Substitutions in a minibinder against a Sphaerotilaceae N-acetyltransferase

Target N-acetyltransferase: MNPPVQHNPDQNRFECSLQGALALCQYRRRDGGVDFVHTEVPEALSGQGVAAAMVRQALEWARSEGLSVRPLCSYVASYMRRHPETQDLLERGA

Starting minibinder, 83 residues: SEEVARRFLRAIDALSDEEFEDEESLEGARNFIDDIIAHPRGIAILRAIGRLLRASPDRRRRERVLRLLSENFPEYAPYVLFQ

Here is the predicted structure of the unmutated complex.
Amino acid sequence: MNPPVQHNPDQNRFECSLQGALALCQYRRRDGGVDFVHTEVPEALSGQGVAAAMVRQALEWARSEGLSVRPLCSYVASYMRRHPETQDLLERGA
Amino acid sequence: SEEVARRFLRAIDALSDEEFEDEESLEGARNFIDDIIAHPRGIAILRAIGRLLRASPDRRRRERVLRLLSENFPEYAPYVLFQ
Repeated sequence: MNPPVQHNPDQNRFECSLQGALALCQYRRRDGGVDFVHTEVPEALSGQGVAAAMVRQALEWARSEGLSVRPLCSYVASYMRRHPETQDLLERGA
Repeated sequence: SEEVARRFLRAIDALSDEEFEDEESLEGARNFIDDIIAHPRGIAILRAIGRLLRASPDRRRRERVLRLLSENFPEYAPYVLFQ
């Protein structure tokens, strides 16, 4: 079953609210780009696949918006290294 | 915490040999590691997994976990190996 990931653009994050707990993937927009700055899955939601689901949807959104990505949080950086199909989103030269 | 580490190990134990070799069946275990890595205390949880593996006589469990981490999360495998 897929975790219920929602995009909350007013709070600049992707999120998953389950069982009274909140997982999130926080970003900041820049001109033509997006920085992913913090990803967190609380202990209560561990094991349900929420981290991968949030980041997958966040990167799909960035692609649909034509945004280049700077993975400033370590989880998104690791995710993109392990998923080569996402690497074309990386902002070149930084 | 150690509770999340034990839940992960139970999930690994529940996989048959056939399931552990099947990419779709293993996806849940990889997603569990993703959640651990994204946890605020994720490194501590990985170290707890390592301690539980070292304390356990179950060589099959240990080999499965180390193989999963080495093949799918190589930058995180040291946190489990050196406990």

The site has two parts. Target residues T39 to A52 run from a strand through a glycine-rich loop, S46 to G49, and into a helix. Alongside, a helical stretch of the target presents Y75, S78, R81 and R82. All structures and binding outcomes here are computer predictions, judged by how a model scores the interface, and none is measured. Each variant is made from the baseline, the best design so far, and compared with it.

D34→K/E75→S replaces two binder acids. D34, in helix 3, lies against target A52, hydrogen-bonds to target Y75 and pairs with target R82, while E75, in helix 6, bonds to target S78 and R81. Predicted affinity falls sharply, and no reliable complex emerges. Losing both salt bridges and bringing a lysine near arginines probably spoils the charge match, though the two effects cannot be separated.

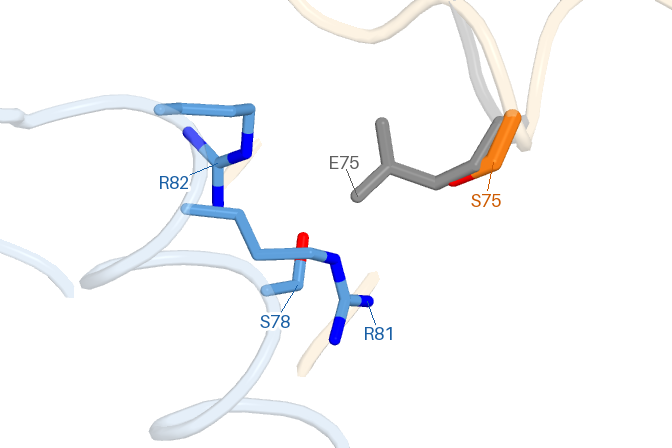
E75→S overlaid on the baseline pose, with the old side chain gray, the new one orange, and target S78, R81 and R82 blue. Each close-up shows one of several predicted models, with close polar atoms joined by dashes; the text follows the consensus of the predictions, so the two can differ.

F32→Y adds a hydroxyl to a helix 3 ring that rests on target S46 and G47. The variant is inferior by the score. Y32 keeps only the G47 contact, and binder Y76 loses its packing against target S78. A wholly nonpolar ring may sit better against this loop.

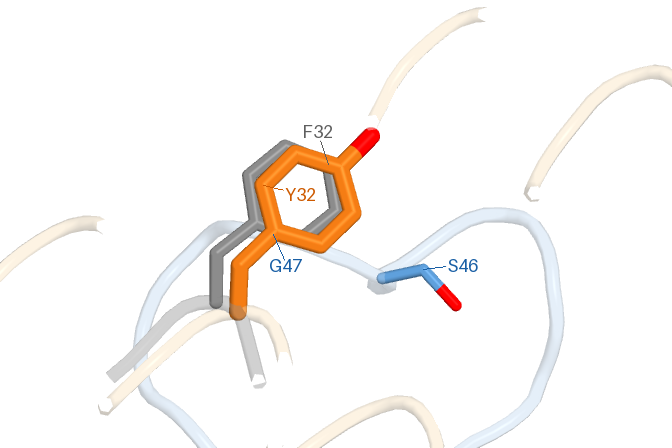
F32→Y beside target S46 and G47.

In D35→V/H39→R, the original aspartate of helix 3 hydrogen-bonds to the target backbone from G47 through A51, and the histidine in the following loop touches target E43. The pair is predicted to be severely damaging. The binder's placement becomes uncertain, plausibly because a valine side chain cannot accept hydrogen bonds, although the arginine may contribute.

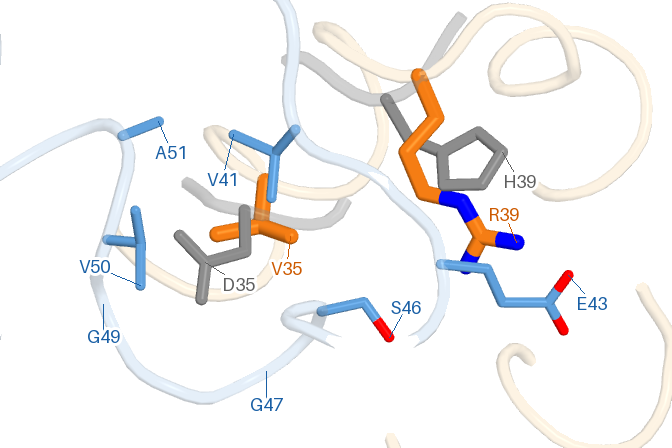
D35→V/H39→R with target V41, E43 and the loop around G47.

F32→Y/A38→N combines the tyrosine at the target loop with a change to A38, which nestles against target V41 and Y75 and shares a backbone hydrogen bond with V41. The calculation strongly disfavors it and finds no dependable pose. F32→Y alone costs less, suggesting that asparagine fits poorly in the alanine's space.

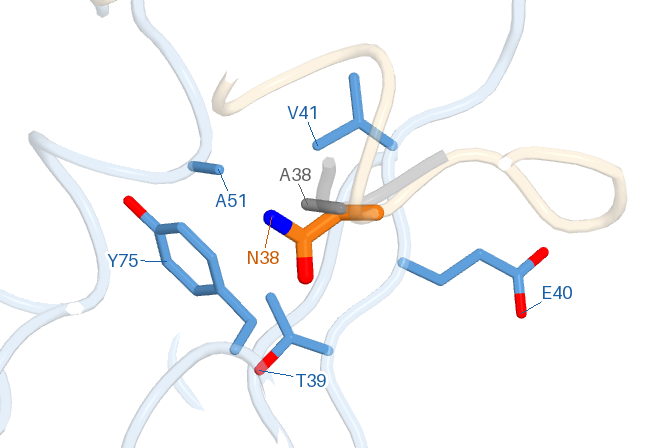
A38→N among target T39, E40, V41, A51 and Y75.

Y76→S removes a helix 6 ring that leans on target S78. Predicted affinity drops steeply, and the model cannot place the binder with confidence. The ring may supply bulk needed at the interface or within the binder.

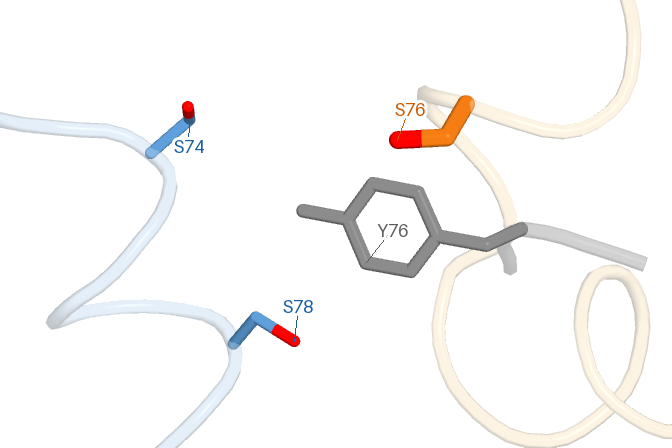
Y76→S near target S74 and S78.

F73→H alters a binder loop residue lying against target R82. The substitution is predicted to be highly deleterious. No clear binding mode remains, perhaps because the smaller, more polar ring is a poorer surface for the arginine.

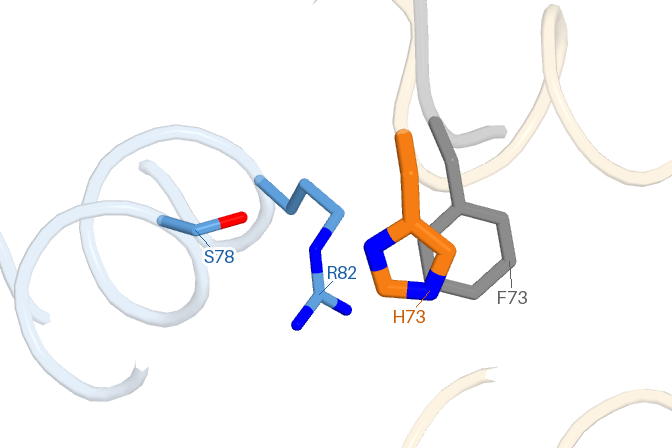
F73→H near target S78 and R82.

Y76→H puts a different ring in place of the tyrosine touching target S78. Predicted affinity rises, and this becomes the baseline. H76 only grazes S78, while binder F32 loses contact with target S46 and binder E75 loses its hydrogen bond to S78. These losses do not explain the gain. Given the serine result, a ring may matter here for the binder's own structure.

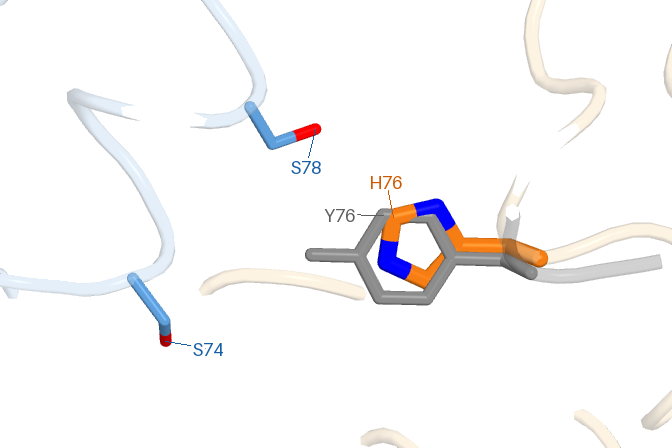
Y76→H near target S74 and S78.

D35→E lengthens by one methylene the acid that bonds to the backbone of target G47 to A51. The variant is far inferior by the score and has no trustworthy pose. Since charge is preserved, the loop probably requires the carboxylate at an exact distance.

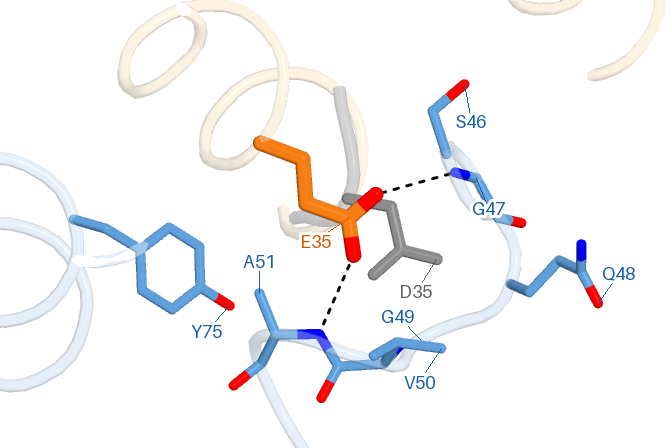
D35→E with target S46 to A51 and Y75.

F32→H changes the ring that now rests on target G47 alone. It is strongly disfavored by the calculation. H32 still touches G47, so the contacts do not account for the loss, but as with tyrosine, added polarity seems unwelcome.

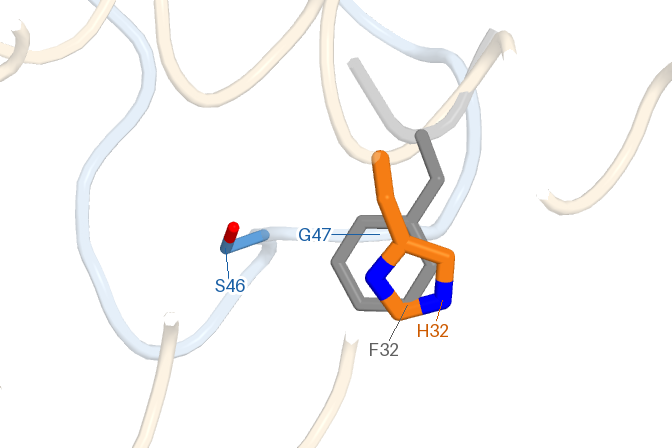
F32→H beside target S46 and G47.

R7→Y/A38→L replaces a helix 1 arginine, hydrogen-bonded to the backbone of target S46, and the alanine against target V41 and Y75. Predicted affinity falls a long way, leaving the docking unresolved. Leucine may crowd the close backbone approach, and losing the arginine's bond may add to the cost.

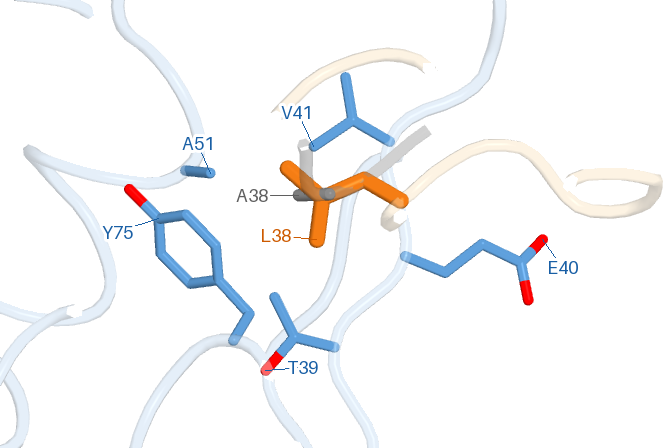
A38→L among target T39, E40, V41, A51 and Y75.

D35→L swaps the aspartate held by the target's glycine-rich loop for a hydrocarbon of similar shape. This is predicted to be very damaging, and no convincing complex forms. Leucine would presumably cover the loop's backbone amides without giving them hydrogen-bond partners.

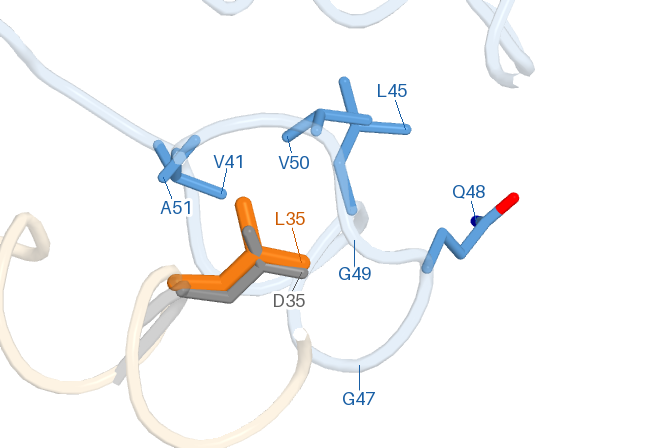
D35→L overlaid on the baseline pose, with target V41, L45 and G47 to A51.

N72→Y enlarges a helix 5 residue that only brushes target R82. The variant is superior by the score, so Y72 joins H76 in the baseline. The tyrosine's contact with R82 is just as marginal, leaving the gain unexplained by the interface.

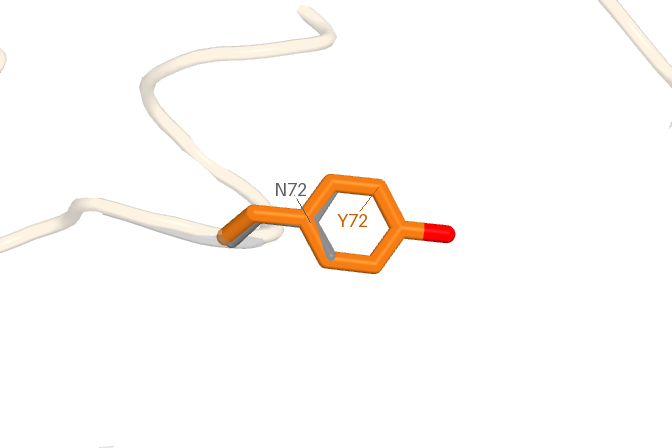
N72→Y, with no target residue near enough to be drawn.

I33→F changes a helix 3 residue that has no consistent contact with the target. The calculation heavily disfavors it, and the binder has no settled position. The larger ring may disturb the internal packing that positions helix 3.

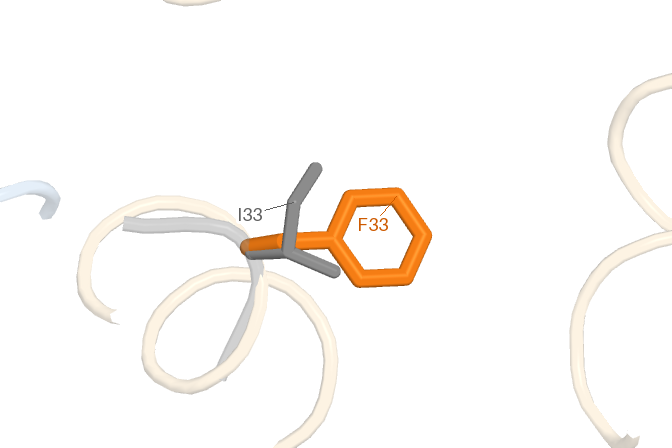
I33→F, with no target residue within drawing range.

F73→L/E75→W alters the binder's partners for two target arginines: F73 lies against R82, and E75 touches R81 and forms a salt bridge with it. The result is predicted to be strongly deleterious, with no credible pose. Loss of the flat ring at 73, loss of the charge at 75, or both could be responsible.

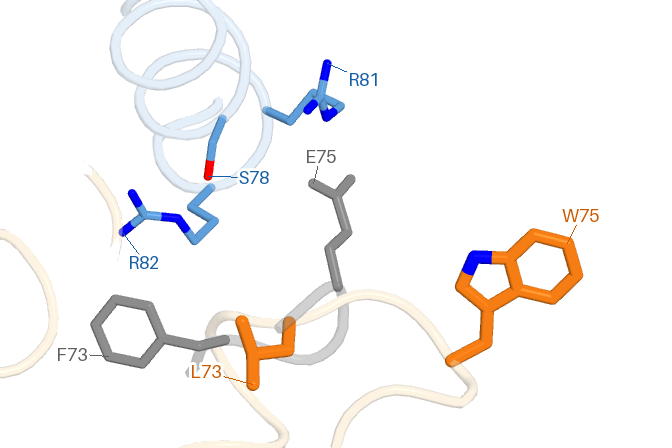
F73→L/E75→W overlaid on the baseline pose, with target S78, R81 and R82.

F32→M/P40→H replaces the ring on target G47 and a loop proline that contacts target E40. Predicted affinity falls greatly, and the arrangement of the complex is uncertain. Both substitutions trade a rigid group for a more flexible one, which may loosen the fit, but neither is tested alone.

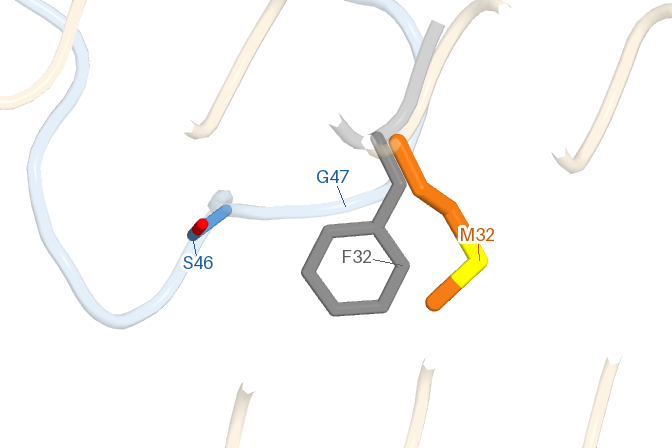
F32→M beside target S46 and G47.

I37→L/H39→S changes a helix 3 residue against target Y75 and the loop histidine against target E43. The pair is predicted to be advantageous, and both enter the baseline. L37 keeps the Y75 contact, S39 scarcely reaches target V41 and E43, and binder I45 in helix 4 now meets E43. The smaller serine may make room for this, though the gain could come from either substitution.

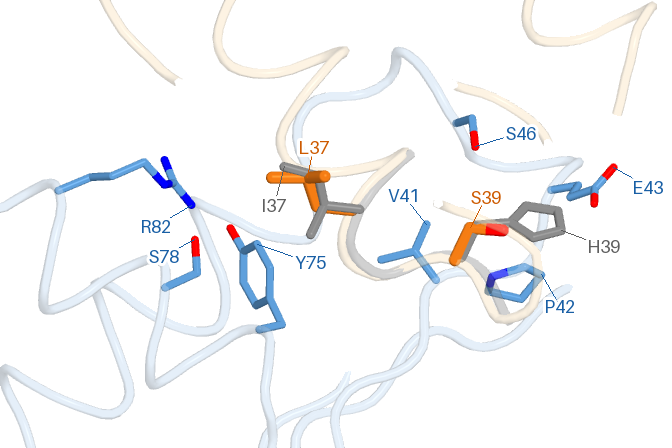
I37→L/H39→S with target residues including V41, E43 and Y75.

A38→I/E75→I puts isoleucine in place of both the alanine beside target V41 and Y75 and the glutamate paired with target R81. The variant is markedly inferior by the score and cannot be docked reliably. Crowding at 38 and the missing salt bridge are both plausible causes.

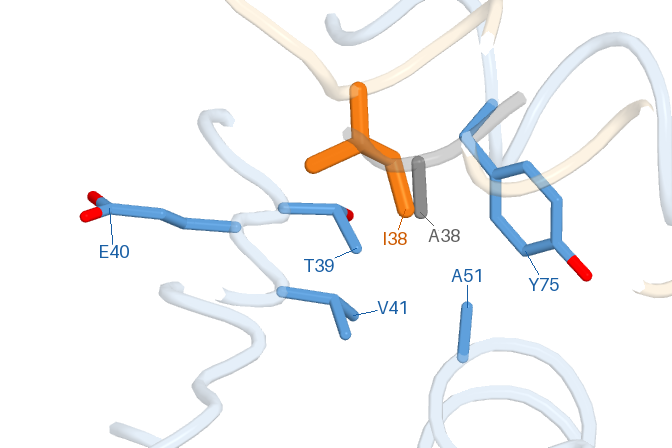
A38→I among target T39, E40, V41, A51 and Y75.

The best design carries I37→L/H39→S/N72→Y/Y76→H. It is far superior to the start by the score, and its interface is predicted with confidence.

Final design: SEEVARRFLRAIDALSDEEFEDEESLEGARNFIDDILASPRGIAILRAIGRLLRASPDRRRRERVLRLLSEYFPEHAPYVLFQ

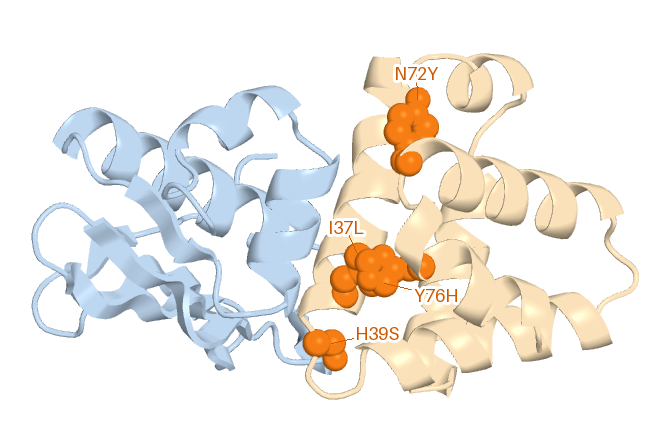
The final complex, with the target pale blue, the binder pale orange and the side chains that differ from the start as orange spheres.

The predictions favor a binder anchored by helix 3, with aspartate at 35 bonding to the backbone of target G47 to A51. Neither a longer acid nor a hydrophobic residue serves there. Phenylalanine at 32 covers target S46 and G47 and is preferred to more polar rings, while an aliphatic residue at 37 meets target Y75. Alanine at 38 sits close to target V41, and every larger residue tried there is disfavored, though always alongside another substitution.

Facing target R81 and R82, the predictions favor phenylalanine at binder position 73 and, on the evidence of paired substitutions, acids at 34 and 75. Binder V4, R7, P40 and I45 complete the interface along target E40, E43 and S46. The predicted gains come from around the central contacts: histidine at 76, tyrosine at 72, and leucine at 37 together with serine at 39. The changes to avoid, by these calculations, are replacing D35, adding polarity at 32 or 73, adding bulk at 33 or 38, removing the acids opposite the target's arginines, and cutting position 76 down to serine.